The target is a cupin type-2 domain-containing protein from the Terrabacteria group, possibly a single domain of it, and the binder is a nanobody. Every structure and binding outcome here comes from computation, and none has been measured.

Target sequence: MQVIRWQESNPPDEEELRQKMQEQGLAPYSWSNGPGDTYAVHSHSYDKVLYCVRGSIRFVLPDTPGPEGIIDLEPGDCMILPAGTRHSAFVGPKGVTCMEAQRTPTRRPQGQKQVER

Starting nanobody: QVQLQESGGGLVQAGGSLRVSCAASGRTISDYFVAWFRQAPGKEREFLAAMLTNSFKGYGDSVRGRFTISRDYAKNSVDLQLDGLRPEDTAVYYCAAGLDVDSFVTVESYDYWGQGTQVTVSS

Modelled complex:
Amino acid sequence: MQVIRWQESNPPDEEELRQKMQEQGLAPYSWSNGPGDTYAVHSHSYDKVLYCVRGSIRFVLPDTPGPEGIIDLEPGDCMILPAGTRHSAFVGPKGVTCMEAQRTPTRRPQGQKQVER
Amino acid sequence: QVQLQESGGGLVQAGGSLRVSCAASGRTISDYFVAWFRQAPGKEREFLAAMLTNSFKGYGDSVRGRFTISRDYAKNSVDLQLDGLRPEDTAVYYCAAGLDVDSFVTVESYDYWGQGTQVTVSS
Repeated sequence: MQVIRWQESNPPDEEELRQKMQEQGLAPYSWSNGPGDTYAVHSHSYDKVLYCVRGSIRFVLPDTPGPEGIIDLEPGDCMILPAGTRHSAFVGPKGVTCMEAQRTPTRRPQGQKQVER
Repeated sequence: QVQLQESGGGLVQAGGSLRVSCAASGRTISDYFVAWFRQAPGKEREFLAAMLTNSFKGYGDSVRGRFTISRDYAKNSVDLQLDGLRPEDTAVYYCAAGLDVDSFVTVESYDYWGQGTQVTVSS
């Protein structure tokens, strides 16, 4: 799991983020979620590359104890979540908009089918 | 099991709008994760939009800002409003539903599919 914090005072423009992801060979898509929603622990069969564009969202990794297992994303922040990493999610008080892409992992978790949330 | 039927396709001039609807029978559509895909001749099915909860909406890059997914509880349907249509939007539009969706942008995540509705956008 990797978190890359945005280093500038203004968050990047959405189109700039999209182009940056496409230059990396990623196929981005966007999603949004209303304020205050929570998502139970789950995982995905793919590597998640996630940029927060607007609002905020918290991820909690039950298999990573302590403060390293709590990831708060703000506009411009990026999280790279490896396939099979268990996580729950908590949408911020103003909702969230994210831009996301998937990478095929080098090793797929076998026998798992899980809900994206 | 849920049965899905698309409607609302047709012929429209470029710049125009259409609303396609995915009506469910046998089950309540709001119990499912629902997505819209399209397929143009000679191409693979392309993800357009998904509604996983009342407040979660996802959009494919090519349609973001032009298409809007919504739920109609009275009609037991999930609708896709198609605005700013272009000739390259010409395709068969498919509704899909699933209960246990790994990736909301992939066709393999959805177990139930409609027959499709044709949208044709003229120059």

Residues are numbered sequentially along each chain, not by an antibody scheme. The nanobody's CDR2 runs alongside a target strand, with backbone hydrogen bonds from Lys57 and Tyr59 to the target's Ser32 and Ser30. CDR3 reaches the target's Tyr29, Trp31 and the loop from His44 to Tyr46, while framework Asp61 forms a salt bridge with Arg18 on a target helix. Each mutant is built on and compared with the reference, the best design so far. All substitutions are in the nanobody.

What happens with S55Q in CDR2 and D102M in CDR3?

Prediction: Affinity is far lower. The binder's Ser55 hydrogen-bonds to the target's Gly34 and Asp37, and its Asp102 to His44 and Ser45. Glutamine is longer than serine, and methionine lacks aspartate's hydrogen-bonding oxygens, so either could disturb the fit. The mutant cannot be placed reliably, so its contacts are unknown.

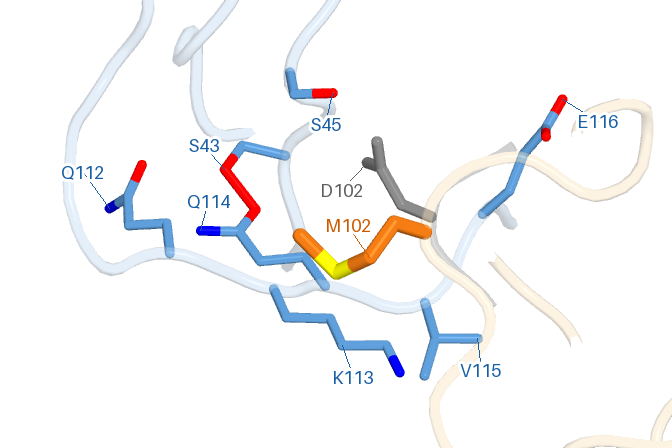
D102M overlaid on the reference pose near target Ser43, Ser45 and Gln112 to Glu116, with the old side chain gray, the new one orange and target residues blue. The close-ups each come from a single predicted structure, whose polar contacts are dashed; a bond that most other predictions lack is treated as absent in the text.

How does T53R fare together with S103N?

Prediction: This is expected to be a much weaker binder. In the reference, Thr53 rests against the target's Tyr39, while Ser103 lies against Tyr46 and hydrogen-bonds to the target's Gln102. Both replacements are larger and may crowd these sites, but no dependable pose emerges to show it.

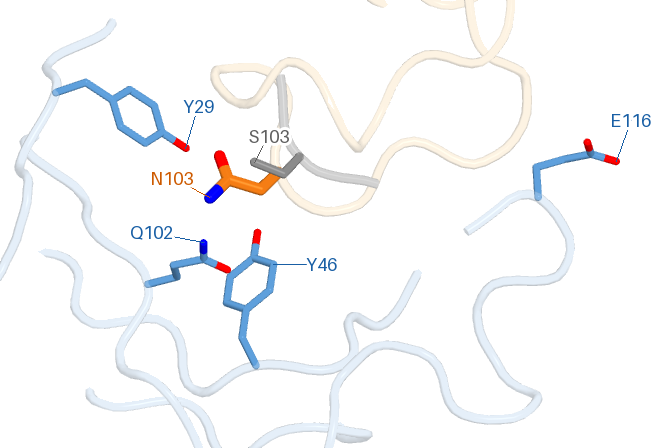
S103N with target Tyr29, Tyr46, Gln102 and Glu116.

What do F56L and D102E do?

Prediction: Binding is greatly reduced, and the mutant's position is uncertain. The binder's Phe56 lies against the target's Trp31 and Asn33, and leucine offers them a smaller, branched surface. Glutamate keeps Asp102's charge but carries it farther out. Either change could be responsible.

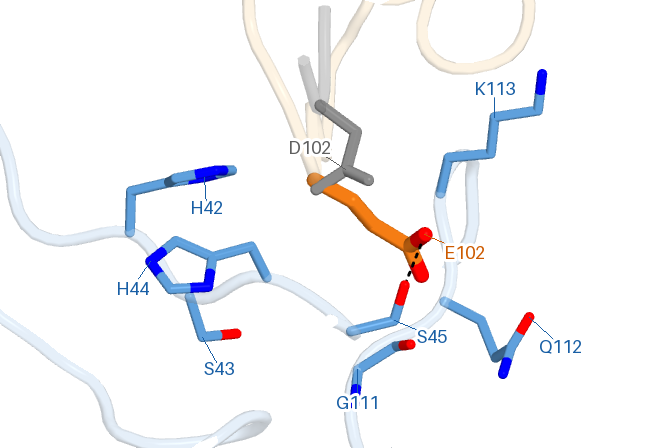
D102E with target His42 to Ser45 and Gly111 to Lys113.

What is the effect of L52E plus F104L?

Prediction: The pair is expected to hurt badly. The binder's Leu52 has no lasting target contact, whereas Phe104 sits against the target's Tyr29 and Trp31. Removing that ring while adding a charge in CDR2 may weaken both loops' fit, though no trustworthy pose confirms this.

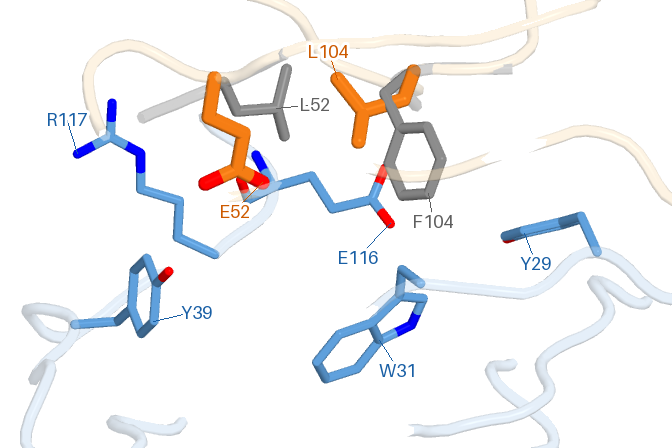
L52E and F104L overlaid on the reference pose, with target Tyr29, Trp31 and Tyr39.

How do N54K and K57T affect the design?

Prediction: Affinity is higher, and this mutant becomes the reference. Asn54 has no regular partner, but Lys54 lies against the target's Asp37 and Tyr39, where its positive charge and long carbon chain plausibly suit an acid and a ring. Thr57, a residue that favors strands, keeps the backbone bond to the target's Ser32. Nearby, the binder's Ser55 trades its backbone bond with Gly34 for one to Asp37, and Phe56 loses touch with Asn33. The gain cannot be assigned to either substitution alone.

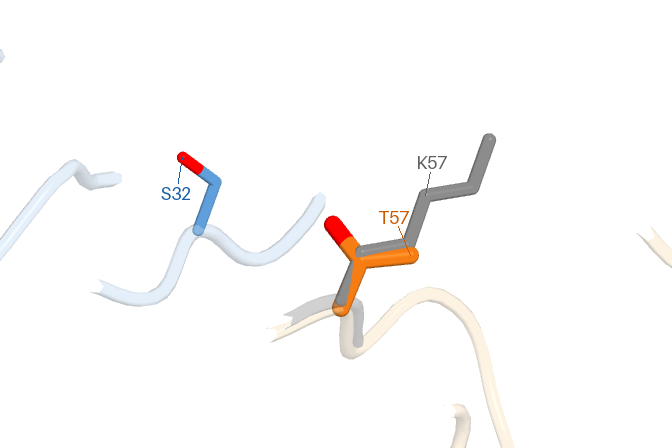
K57T with target Ser32.

What follows from Y59I with S103I?

Prediction: Binding is sharply reduced, with no reliable pose. The binder's Tyr59 bonds to the target's Ser30 through its backbone, which isoleucine could in principle also do. Ile103, however, has no hydroxyl to offer the target's Gln102 and adds bulk beside Tyr46, a possible source of the loss.

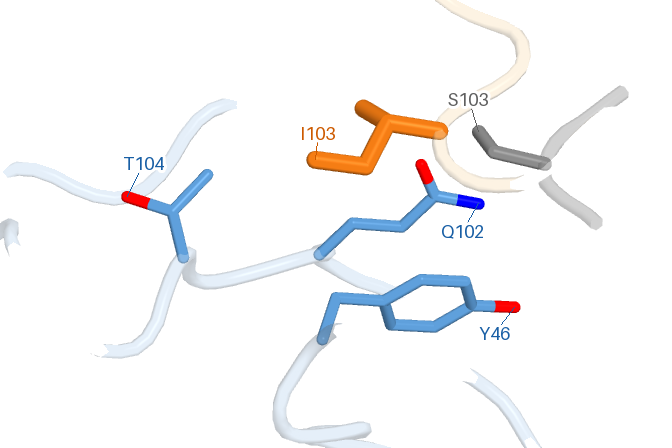
S103I with target Tyr46, Gln102 and Thr104.

What about F56Y and F104T?

Prediction: A far weaker binder is expected. Both original phenylalanines touch the target's Trp31, and Phe104 also meets Tyr29. Tyrosine adds a hydroxyl to one ring, while threonine removes the other altogether. Poorer coverage of this aromatic patch is plausible, but the placement is too uncertain to tell.

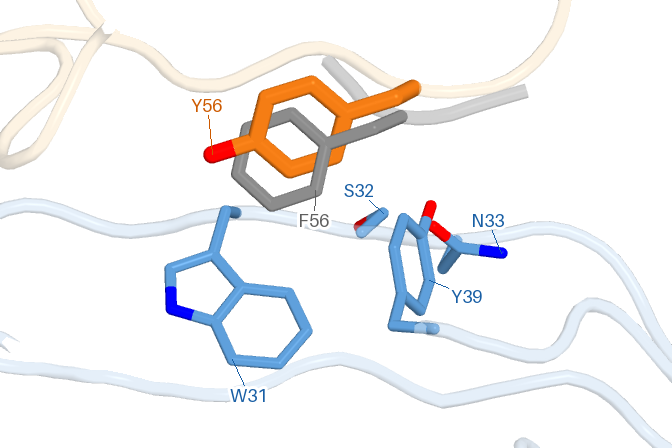
F56Y overlaid on the reference pose, with target Trp31, Ser32, Asn33 and Tyr39.

Where do T57N and D102S lead?

Prediction: Affinity is much lower, and the mutant has no settled position. Asparagine favors strands less than threonine, which could loosen the pairing with the target's Ser32. Serine is shorter than Asp102 and uncharged, so it may not reproduce the bonds to the target's Ser45.

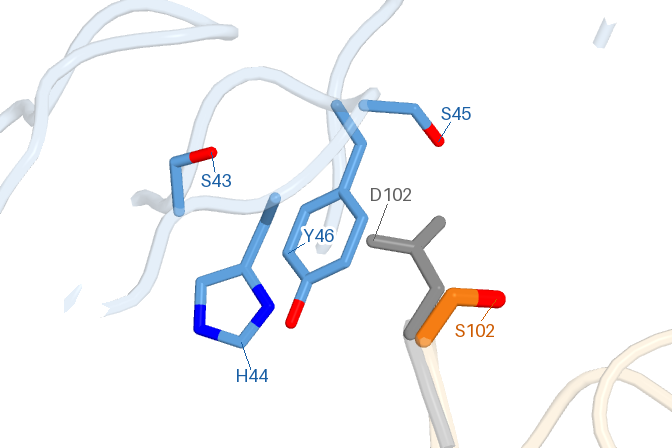
D102S overlaid on the reference pose, with target Ser43 to Tyr46.

What comes of F33R in CDR1 and T53M in CDR2?

Prediction: Binding is improved, and both substitutions join the reference. Neither Phe33 nor Arg33 holds a contact with the target, and Met53 only grazes the target's Tyr39, as Thr53 does by this stage. The binder's Phe56 regains its contact with Asn33, but the contacts do not really explain the gain.

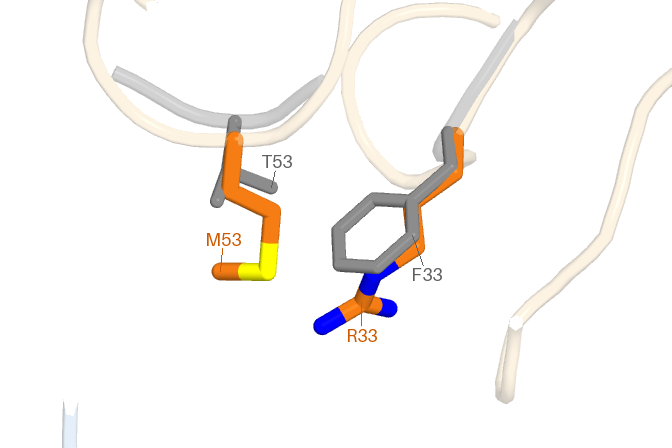
T53M and F33R, with no target residue near enough to draw.

What does L52D do on its own?

Prediction: It is expected to help, and is carried forward. Leu52 has no stable partner, whereas Asp52 touches the target's Tyr39 and hydrogen-bonds to it. A short carboxylate is a good acceptor for a tyrosine hydroxyl, which probably accounts for the gain. Here the credit belongs to one substitution.

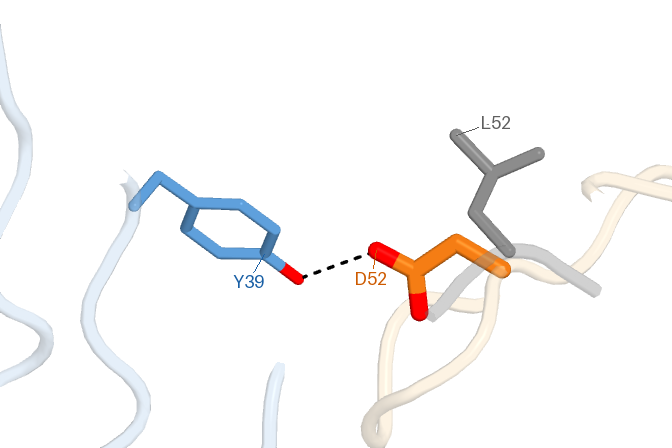
L52D with target Tyr39.

How does the design respond to S55N and G58S?

Prediction: Affinity is far lower, and no credible pose is found. The binder's Ser55 now hydrogen-bonds to the target's Gly34 backbone and to Asp37, a geometry asparagine may not match. Gly58 brushes the target's Ser30 and Trp31 from between two backbone-bonded residues, where a side chain might intrude.

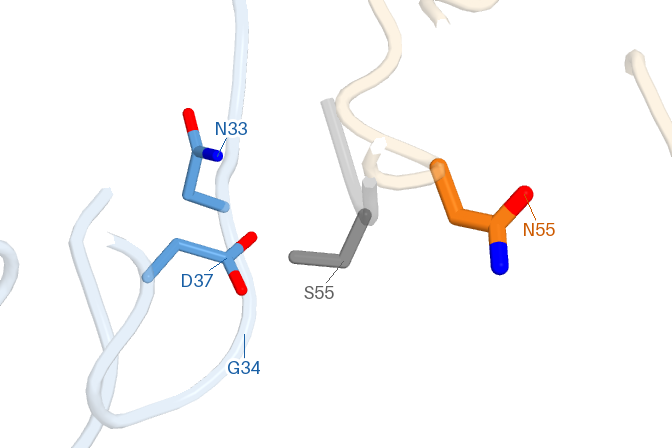
S55N overlaid on the reference pose, with target Asn33, Gly34 and Asp37.

What results from F56R with D102Y?

Prediction: These are expected to hurt severely. Arginine puts a charge where the binder's Phe56 covers the target's Trp31 and Asn33, and tyrosine brings a large ring where Asp102 bonds to the His44 and Ser45 loop. Either could misfit, and the complex is too uncertain to say which.

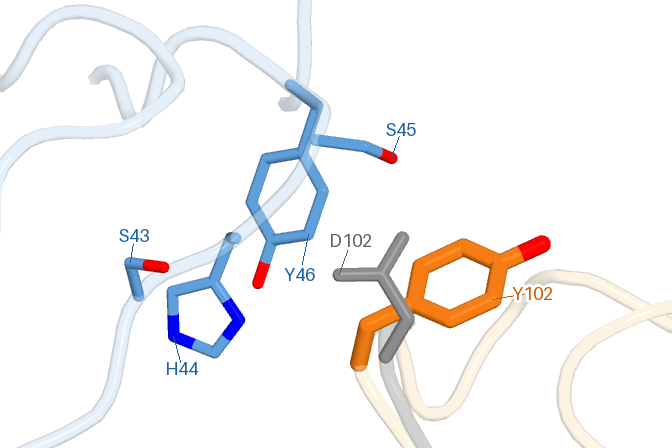
D102Y overlaid on the reference pose, with target Ser43 to Tyr46.

What happens when S55T accompanies F56M?

Prediction: Binding is essentially unchanged, so the reference stays. Thr55 keeps serine's hydrogen bonds to the target's Gly34 and Asp37 and fits more closely against Asp37. Met56 covers the target's Trp31 and Asn33 as phenylalanine does, suggesting that a flexible nonpolar chain can stand in for this ring.

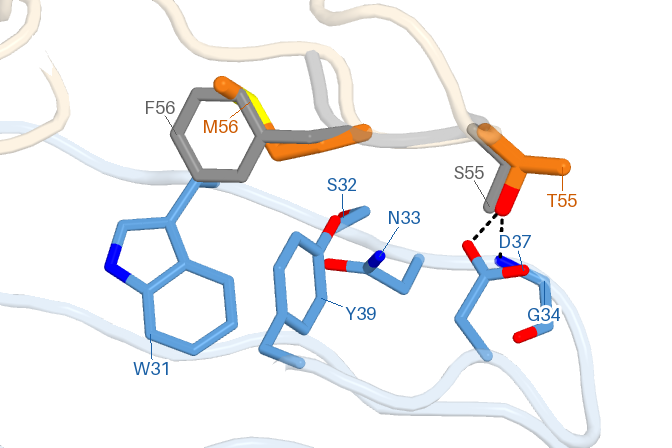
S55T and F56M with target Trp31 to Gly34, Asp37 and Tyr39.

How do D52E and S103P fare?

Prediction: The mutant is expected to be a much weaker binder. Glu52 loses aspartate's hold on the target's Tyr39, perhaps because it is too long. Pro103 still touches the target's Tyr46 but drops the hydrogen bond to Gln102. The pose shifts, and the binder's Lys54 comes away from Asp37, Thr38 and Tyr39.

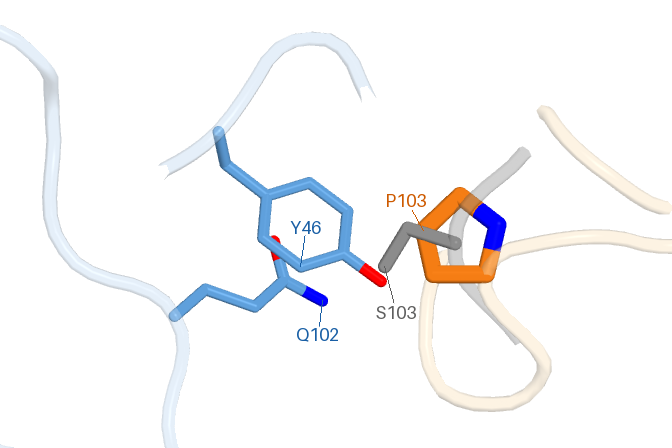
S103P with target Tyr46 and Gln102.

What is the effect of D102L alone?

Prediction: Affinity is lower. The binder's Asp102 bonds to the target's His44 through its backbone and to Ser45 through its side chain. Leucine loses these bonds and leans on His42 in a shifted pose. This isolated substitution suggests that nonpolar contact does not make up for the polar grip on this loop.

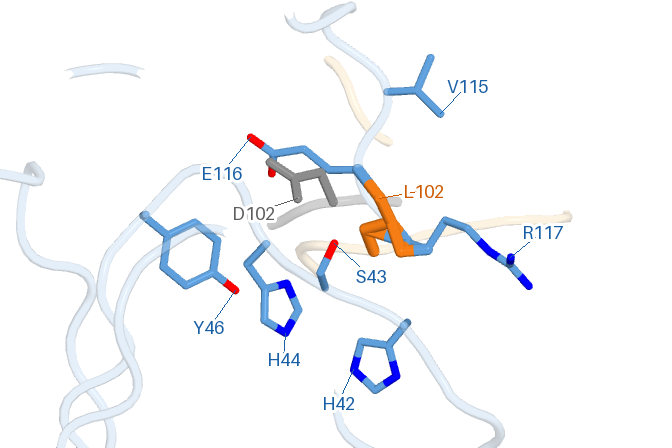
D102L with target His42, Ser43, His44 and Tyr46.

What does S55T do alongside T106D?

Prediction: Binding stays about the same, and neither substitution is kept. Thr55 again preserves the bonds to the target's Gly34 and Asp37. In CDR3, Thr106 has no persistent partner and Asp106 only skims the target's Gln102, so this position appears peripheral.

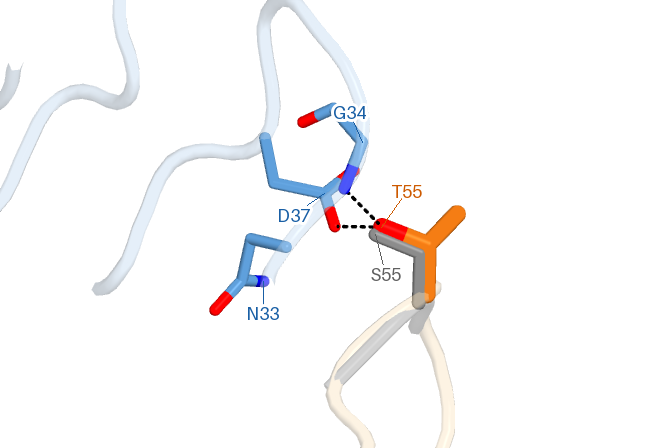
S55T with target Asn33, Gly34 and Asp37.

What do D102E and F104L do as a pair?

Prediction: Binding is reduced. Glu102 retains the hydrogen bonds to the target's His44 and Ser45 and rests against His44. Leu104 still meets the target's Tyr29 but no longer reaches Trp31. That lost contact is the more visible explanation, although a cost from the longer glutamate cannot be excluded.

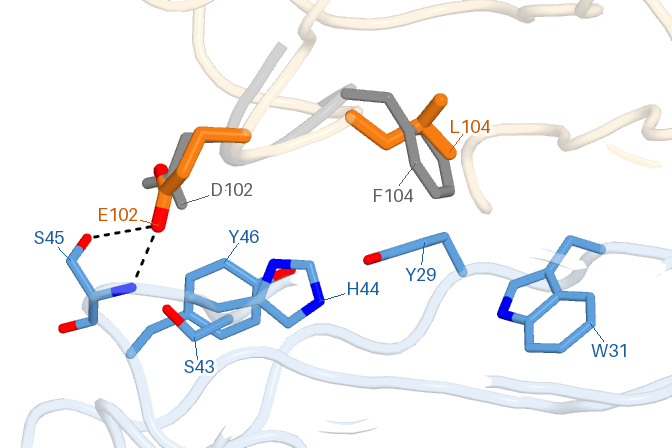
D102E and F104L with target Tyr29, Trp31 and Ser43 to Tyr46.

What comes of D52W with S55L?

Prediction: Affinity is much lower, and the mutant cannot be positioned with confidence. Tryptophan removes the carboxylate that bonds to the target's Tyr39, and leucine removes the hydroxyl that serves Gly34 and Asp37. Large nonpolar groups probably suit these polar sites poorly.

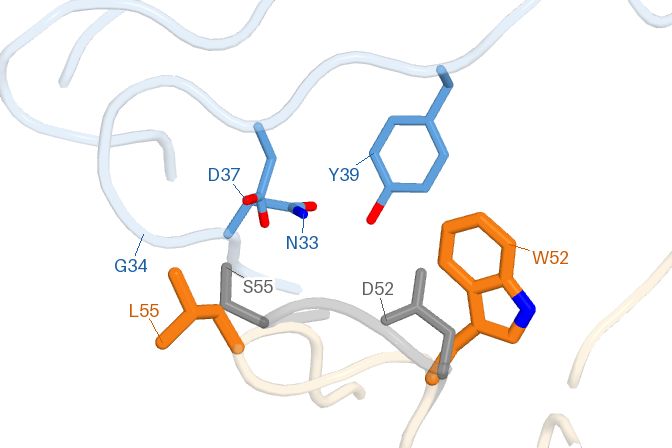
S55L and D52W overlaid on the reference pose, with target Asn33, Gly34, Asp37 and Tyr39.

The best design overall carries F33R, L52D, T53M, N54K and K57T. Its predicted affinity is far higher than that of the start, and its interface is modelled with confidence.

Final nanobody: QVQLQESGGGLVQAGGSLRVSCAASGRTISDYRVAWFRQAPGKEREFLAAMDMKSFTGYGDSVRGRFTISRDYAKNSVDLQLDGLRPEDTAVYYCAAGLDVDSFVTVESYDYWGQGTQVTVSS

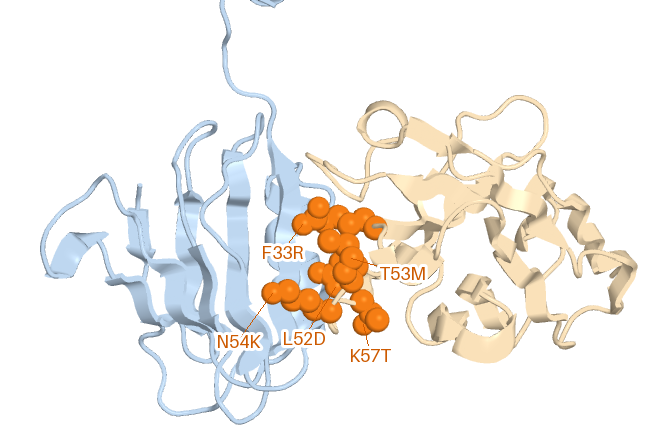
The final complex, with the target pale blue, the binder pale orange and side chains that differ from the start as orange spheres.

For this target, the predictions favor a CDR2 paired with the exposed strand, binder positions 57 and 59 bonding through their backbones to Ser32 and Ser30. They favor a short acid at 52 for the target's Tyr39, lysine at 54 against Asp37 and Tyr39, a small hydroxyl side chain (serine or threonine) at 55 for Gly34 and Asp37, and phenylalanine or methionine at 56 over Trp31 and Asn33.

In CDR3, they favor aspartate at 102 for the target's His44 and Ser45, serine at 103 for Tyr46 and Gln102, and phenylalanine at 104 across Tyr29 and Trp31, with Val105 also on Tyr29. The framework's Asp61 and Arg64, never varied, form salt bridges with the target's Arg18 and Glu15, although Arg64 also sits near the like charge of Arg18.

The predictions argue against a nonpolar residue at 102, bulk at 52, 55 or 103, and loss of the ring at 104. Only the preferences for aspartate at 52 and 102 rest on single substitutions, while those drawn from pairs are more tentative.